# Side-chain changes in a nanobody designed against a Myb-like protein

The target was the Myb-like domain-containing protein of *Hepatospora eriocheir*.

Target sequence: MLREIINKLVNKYGITNWNKISIILNRKYNINITSKECKEVYDNKEYISIDVNLLLNIYEEYPNQWNTISDVISKFYNKKVTNKNCYKEYLKIIRDLSKVK

Starting nanobody, numbered sequentially along the chain: QVQLQESGGGLVQAGGSLRLSCAASGRTSSIKRIGWFRQAPGKEREFVATVFMKYDSTVYADFVKGRFTLSRDNAKNMVYLQMNSLKPEDTAVYYCGANVRGGYYPGEDDMSYWGQGTQVTVSS

Structure prediction before any mutation:
């Protein structure tokens, strides 16, 4: 979902317009993401969306232990989900919580 | 101390359905998650589905592929596994397990308490 939207926006606006792409994702798609994160998702072909509640449960058990979080999530999904992917998913949760306040 | 009791197993034709129940008793407030596992003869116990209690999340093994649905009734301390489109390869003893200590790997090693199991047999 996120990668598909980013690919569509890159096709329309090019690889030099990450600020614009991040603004569109935030405003039109309600996805809280920075321009740097947009580029990282686009460059990483294996990015996996993670269920918010699953990630919160795992994070609470292994706070800031991103290698362990990655290992656990990968075993639940039966596919490689990198520590960087898990961290980016967690950042999205934290930013969304900040917006509600 | 947590006690778990499975029920609802039986013999069913391929394509049929069964609903398994897991009744929890004792210090049920200490349970962090409940999982369903299964063990066929000569095989290791394998993860089927789990539900986390704090942030409500249900996760299924890949082989389930939409055929099974886990649900819960917190007032009754019950967890259910609705199994549809059953296949002969689903034949196994099904166990519920409870995690009270933490550790959230899907496998059996993180479960603290187990039920006695209920037999599910799917005939072709």
């Amino acid at each position: 979902m996120l990668r598909e939207i980013i690919n569509k926006l890159v096709n329309k606006y090019g690889i030099t317009n990450w600020n614009k792409i991040s603004i569109i994702l935030n405003r039109k798609y309600n996805i809280n993401i920075t321009s740097k994160e947009c580029k990282e998702v686009y460059d990483n072909k294996e990015y996996i969306s993670i269920d918010v509640n699953l990630l919160l449960n795992i994070y609470e058990e292994y706070p800031n232990q991103w290698n362990t979080i990655s290992d656990v999530i990968s075993k639940f999904y039966n596919k490689k989900v990198t520590n960087k992917n898990c961290y980016k998913e967690y950042l999205k949760i934290i930013r969304d919580l900040s917006k509600v306040k | 101390q947590v006690q778990l009791q499975e029920s609802g197993g039986g013999l069913v034709q391929a394509g049929g359905s069964l609903r398994l129940s897991c009744a929890a008793s004792g210090r049920t407030s200490s349970i962090k998650r409940i999982g369903w596992f299964r063990q066929a003869p000569g095989k290791e116990r394998e993860f089927v589905a789990t539900v986390f209690m704090k942030y409500d999340s249900t996760v299924y093994a890949d082989f389930v592929k939409g055929r099974f649905t886990l649900s819960r009734d917190n007032a009754k301390n019950m967890v259910y596994l609705q199994m549809n489109s059953l296949k002969p390869e689903d034949t196994a003893v099904y166990y519920c397990g409870a995690n009270v200590r933490g550790g959230y790997y899907p496998g059996e090693d993180d479960m603290s308490y187990w039920g006695q199991g209920t037999q599910v047999t799917v005939s072709s």

All structures and outcomes came from computational prediction rather than measurement, and real binding may differ.

## D56Y and P106L

With D56Y in CDR2 and P106L in CDR3, predicted binding was worse than for the template, the best design so far and here the starting nanobody. Asp56 had formed a backbone hydrogen bond with target Asn53, and Pro106 had packed against target Lys75 and Phe76. The variant could not be placed reliably, so its contacts were unknown.

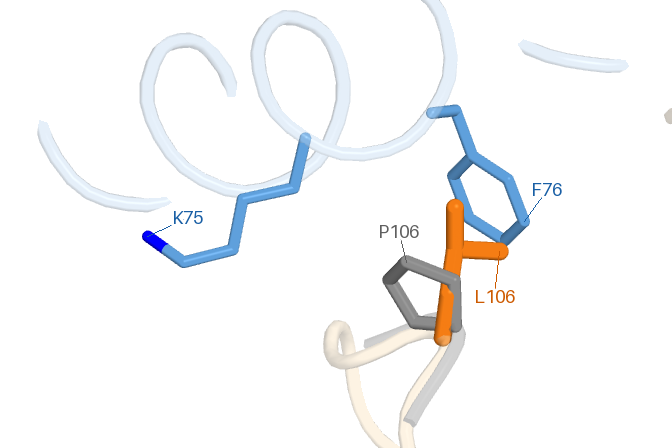
P106L is overlaid on the earlier pose beside Lys75 and Phe76, with the old side chain gray, the new one orange and target residues blue. These views use one predicted model apiece and draw its polar contacts as dashes; only those that persist from model to model count as bonds in the text.

## R33V and F52Y

Engagement with the target likely faded sharply with R33V in CDR1 and F52Y in CDR2. Arg33 had only grazed target Phe76, whereas Phe52 had lain against target Leu54, Asn57, Ile58 and Phe76. An added hydroxyl might suit this largely nonpolar patch poorly, but no dependable pose emerged to show it.

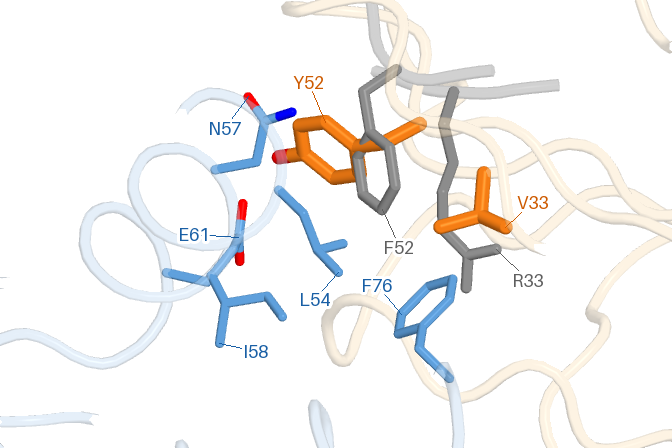
F52Y and R33V are shown with target Leu54, Asn57, Ile58, Glu61 and Phe76.

## R33W and Y55I

Once R33W and the CDR2 change Y55I were made, binding was expected to fall far below the template's. Tyr55 had covered target Asn53, Leu56, Asn57 and Glu60, hydrogen bonding to Glu60 and, by a backbone bond, to Asn57. Isoleucine lacks its ring and hydroxyl, although the uncertain pose left either change suspect.

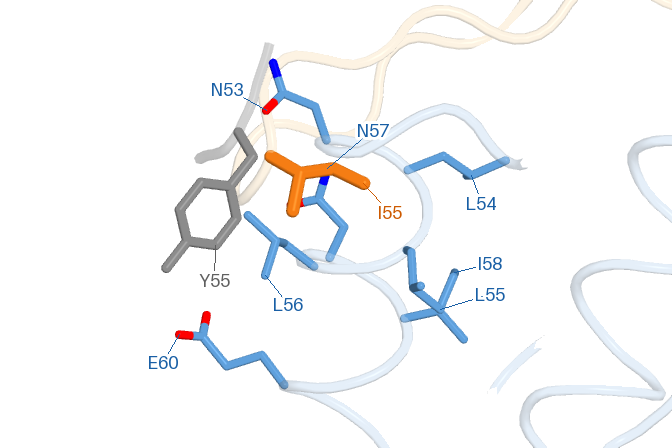
Y55I is overlaid on the earlier pose beside target Asn53 through Ile58 and Glu60.

## R101P and G103A

It seemed that R101P and G103A, both in CDR3, left predicted affinity lower. Position 101 still only brushed target Glu61, while Ala103 lost the glycine's backbone hydrogen bond to it. The binder's Lys32 and Arg33 gained contact with Glu61, but hydrogen bonds to target Asp51, Glu60 and Asn78 disappeared.

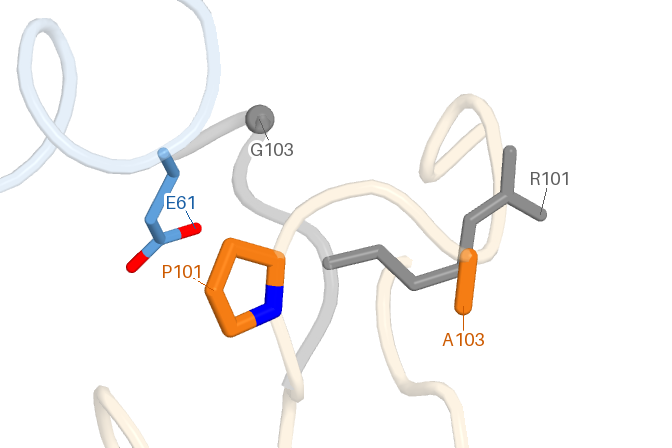
G103A and R101P are shown near target Glu61, with the old binder overlaid on the new pose.

## Y104N and P106Y

In simulations, the CDR3 variant Y104N/P106Y bound far less favorably than the template. Tyr104 had packed against target Asn57, Ile58 and Glu61, with a backbone hydrogen bond to target Tyr62. Asparagine offers less nonpolar surface, and replacing proline loosens a loop, but no credible pose was available to distinguish these explanations.

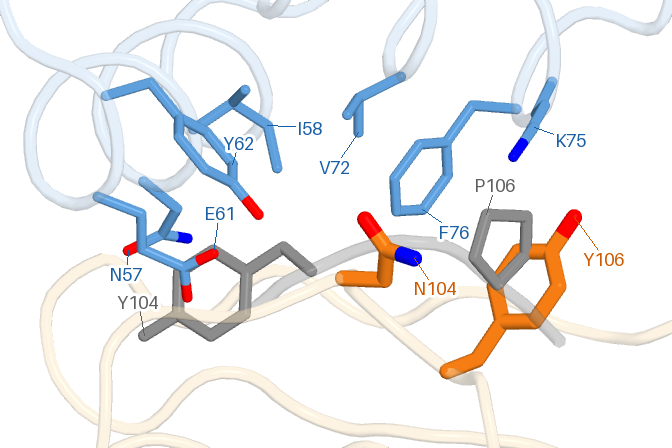
Y104N and P106Y are shown with target Asn57, Ile58, Glu61, Tyr62, Val72, Lys75 and Phe76.

## D56E and S112D

Compared with the template, D56E with the CDR3 change S112D was predicted to bind better. Glu56 kept the backbone hydrogen bond to target Asn53, and position 112 had no lasting target contact before or after. The contacts did not explain the gain. This design became the template.

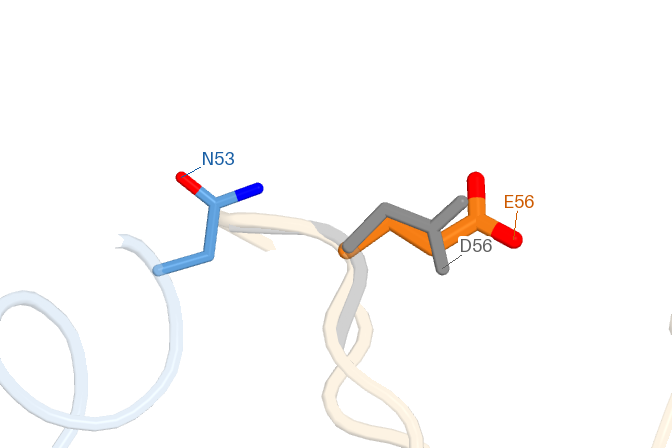
D56E is shown beside target Asn53.

## Y105S and P106S

The Y105S/P106S variant's engagement likely weakened greatly. In CDR3, Tyr105 had hydrogen bonded to target Asp71 and packed against Asp71, Val72 and Lys75. Both serines merely skimmed Lys75, and the binder's Phe47 and Thr50 came away from target Phe76. The small side chains apparently could not cover this helix.

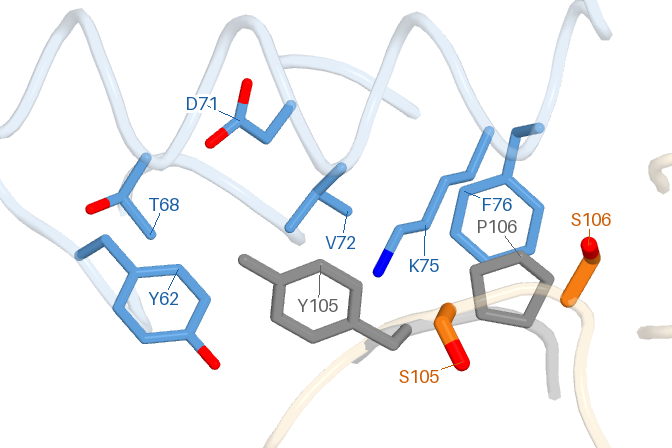
Y105S and P106S are shown with target Tyr62, Thr68, Asp71, Val72, Lys75 and Phe76.

## M53L and Y104L

With M53L in CDR2 and Y104L in place, binding was expected to stay about level with the template. Neither residue at binder position 53 touched the target steadily. Leu104 gave up target Asn57 but kept the packing on Ile58 and Glu61 and the backbone bond to Tyr62, suggesting that the ring was dispensable. The template was retained.

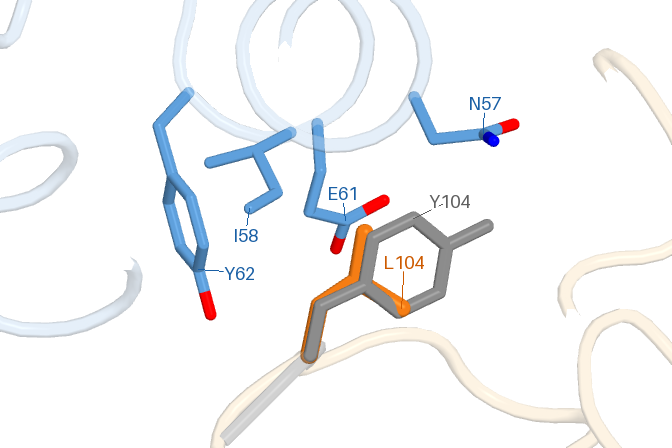
Y104L is shown with target Asn57, Ile58, Glu61 and Tyr62.

## E56G and Y105L

E56G and Y105L appeared to leave predicted affinity much lower. Leucine cannot supply the hydrogen bond that Tyr105 made to target Asp71, and glycine may have loosened CDR2 beside target Asn53. Without a trustworthy pose, both explanations remained conjecture.

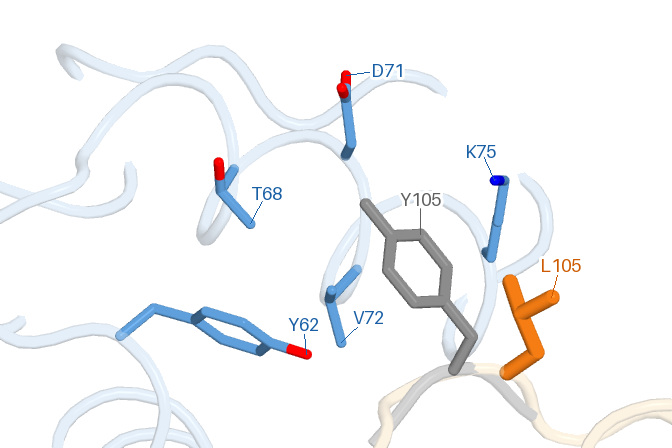
Y105L is shown with target Tyr62, Thr68, Asp71, Val72 and Lys75.

## V59R and Y104S

The modelled complex was far less favorable with V59R in CDR2 and Y104S. Val59 had rested on target Leu54 and Phe76, an unpromising site for a charge, and serine offers little to pack against target Ile58. The variant's own contacts could not be established.

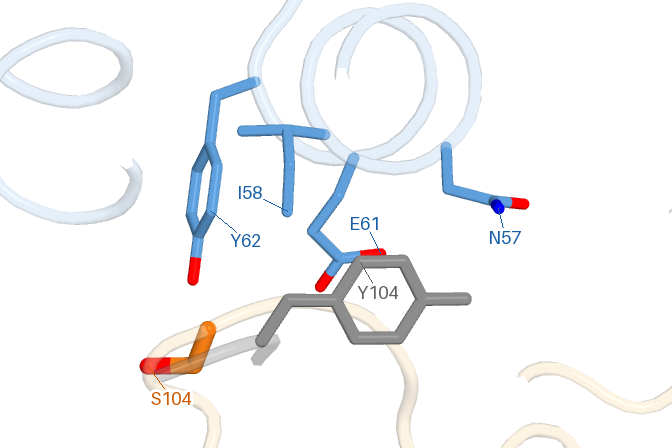
Y104S is overlaid on the earlier pose beside target Asn57, Ile58, Glu61 and Tyr62.

## G103F and P106F

Against the template, G103F with P106F was computed to be far worse. Phe106 still packed on target Lys75 and Phe76, while position 103 exchanged its backbone bond to target Glu61 for one to Tyr62. The binder's Tyr104 left target Asn57 and Ile58, and its Phe47 left Phe76, suggesting that the added bulk displaced useful contacts.

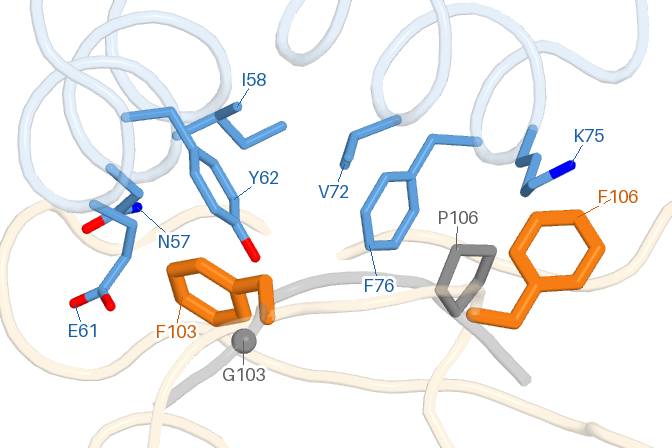
P106F and G103F are shown with target Asn57, Ile58, Glu61, Tyr62, Val72, Lys75 and Phe76.

## Y55R and Y104G

Y55R and Y104G likely eroded engagement severely. Arg55 formed a salt bridge with target Glu60 but lost Asn53 and the backbone bond to Asn57, and Gly104 hardly reached target Ile58. The binder shifted, drawing its Phe52 off target Leu54 and Ile58. New polar contacts apparently did not compensate for the lost packing.

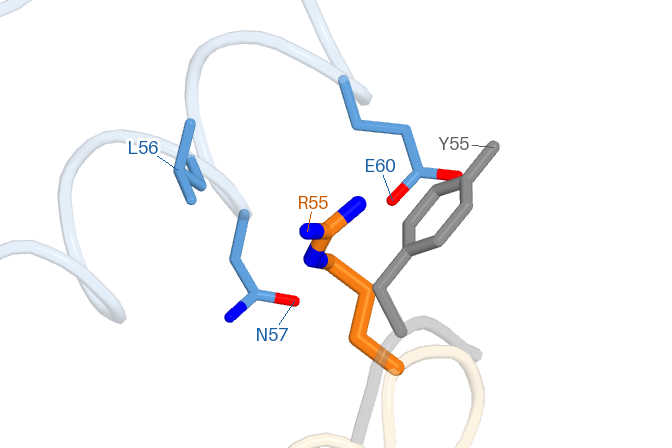
Y55R is shown with target Leu56, Asn57 and Glu60, with the old binder overlaid on the new pose.

## Y104P and P106S

Once Y104P and P106S were introduced, binding was expected to drop steeply. Pro104 only brushed target Tyr62 and Val72, and Ser106 only Lys75. The binder's Tyr105 lost its bond to target Asp71, and its Phe47 and Thr50 lost Phe76. Moving the proline may have reshaped CDR3.

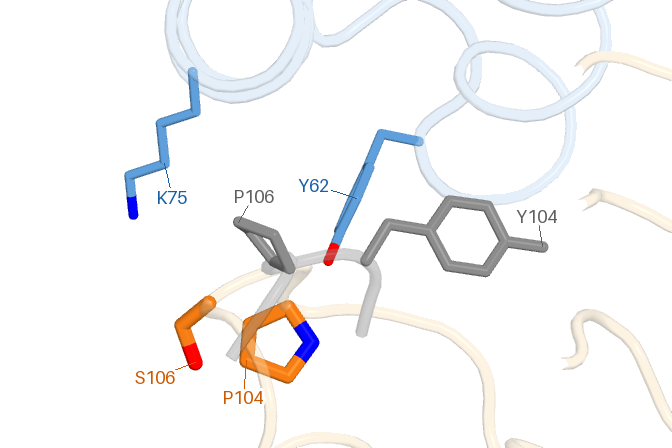
Y104P and P106S are shown with target Tyr62 and Lys75, with the old binder overlaid on the new pose.

## Y104L and M111F

It seemed that Y104L with the CDR3 change M111F left predicted affinity higher. Leu104 again held target Ile58, Glu61 and Tyr62, while position 111 remained without steady target contact. Target Glu61 gained a salt bridge from the binder's Lys32 and lost the backbone bond from Gly103. Since Y104L had brought no gain alongside M53L, Phe111 may have helped indirectly, though it was never tested alone. This design became the template.

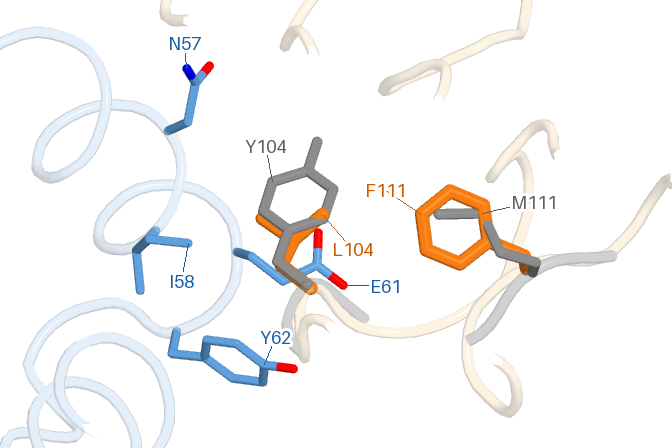
Y104L and M111F are shown with target Asn57, Ile58, Glu61 and Tyr62.

## V59I and G103L

In simulations, the V59I/G103L variant bound much less favorably than the template. Ile59 kept target Phe76 but lost Leu54. Unlike the glycine, Leu103 packed on target Asn57, Ile58 and Glu61, apparently displacing Leu104 from Ile58. The binder's Phe47 and Thr50 also left Phe76.

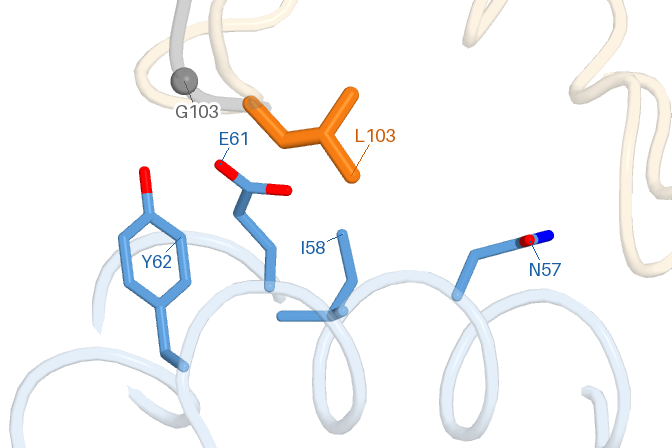
G103L is shown with target Asn57, Ile58, Glu61 and Tyr62.

## E56D and L104P

Relative to the template, E56D with L104P gave far worse predicted binding. Asp56 preserved the backbone bond to target Asn53. Pro104 packed on target Ile58, Tyr62 and Val72 but lost the backbone bond to Tyr62, plausibly because proline has no amide hydrogen. The salt bridge from binder Lys32 to target Glu61 also disappeared.

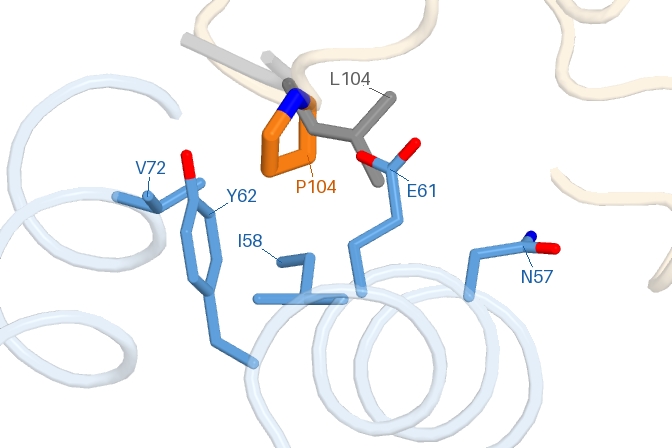
L104P is shown with target Asn57, Ile58, Glu61, Tyr62 and Val72.

## E56Q and Y105M

The E56Q/Y105M variant's engagement likely faded markedly. Gln56 kept the backbone bond to target Asn53, while Met105 retained target Val72 and Lys75 but lost all contact with Asp71. This pointed toward the tyrosine and its hydroxyl, although removing the charge at position 56 could have contributed.

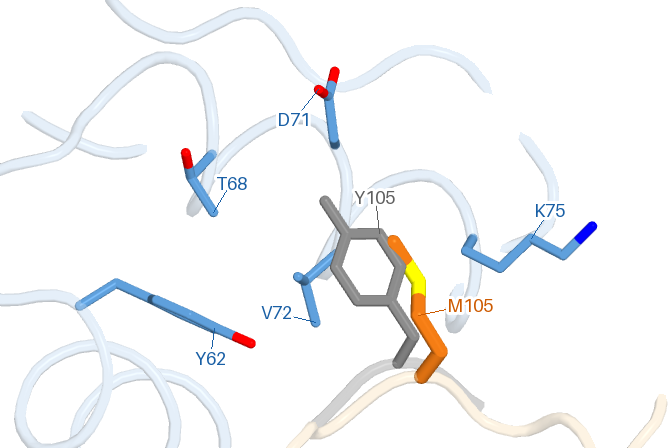
Y105M is shown with target Tyr62, Thr68, Asp71, Val72 and Lys75.

## F52W and G103E

With F52W and G103E, binding was expected to decrease greatly. Tryptophan may have crowded the site between target Leu54, Ile58 and Phe76, and glutamate may have been repelled by target Glu61. The pose was too uncertain to confirm either idea.

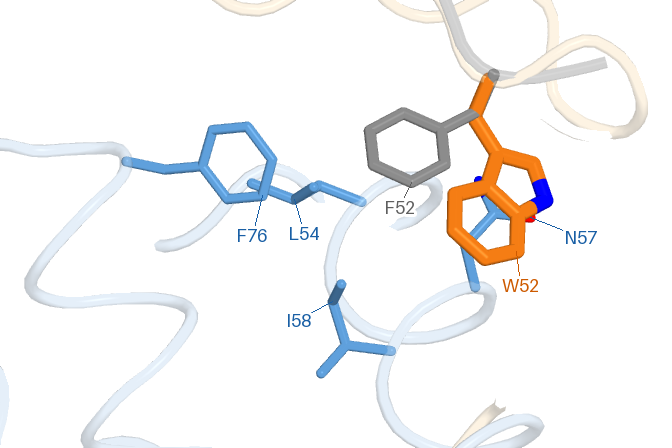
F52W is overlaid on the earlier pose beside target Leu54, Asn57, Ile58 and Phe76.

## K32R and F52Y

K32R in CDR1 and F52Y appeared to leave predicted affinity far lower. Arg32 maintained the salt bridge to target Glu61, and Tyr52 touched the same target residues as Phe52. The contacts did not explain the loss, though a hydroxyl among nonpolar groups would fit both F52Y designs.

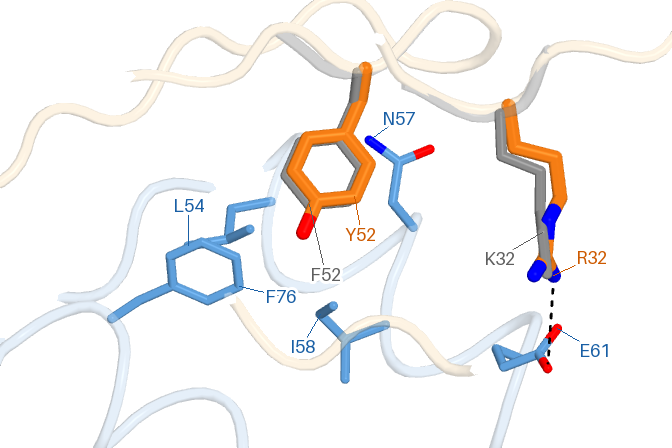
F52Y and K32R are shown with target Leu54, Asn57, Ile58, Glu61 and Phe76.

## The resulting design and the target's preferences

The best design carried D56E, Y104L, M111F and S112D. It was predicted to bind far better than the starting nanobody, with moderate confidence in its interface.

Final sequence: QVQLQESGGGLVQAGGSLRLSCAASGRTSSIKRIGWFRQAPGKEREFVATVFMKYESTVYADFVKGRFTLSRDNAKNMVYLQMNSLKPEDTAVYYCGANVRGGLYPGEDDFDYWGQGTQVTVSS

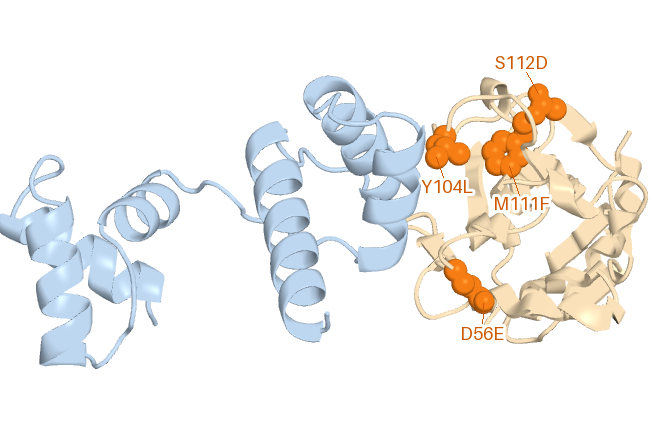
The final complex is shown with the target pale blue, the binder pale orange and the changed side chains as orange spheres.

Because changes came in pairs, preferences at individual positions were inferences. The predictions favored nonpolar packing on target Leu54, Ile58 and Phe76, supplied by the binder's Phe52, Val59 and Pro106, with Phe47 and Thr50 also on Phe76. They favored tyrosine at binder position 105 to reach target Asp71, and at 55 to cover target Asn53, Leu56 and Asn57. Position 104 suited leucine or tyrosine, which combined packing on target Ile58 with a backbone bond to Tyr62.

Around this core, the binder's Lys32 and Lys54 paired with target Glu61 and Glu60, and its Ser57 and framework Asp62 hydrogen bonded to target Asp51 and Asn78. Glu56, Phe111 and Asp112 accompanied gains that their contacts did not explain. The predictions disfavored designs that enlarged Gly103, Phe52 or Val59, replaced Tyr55, Tyr105 or Pro106, or put glycine, proline or a small polar residue at position 104.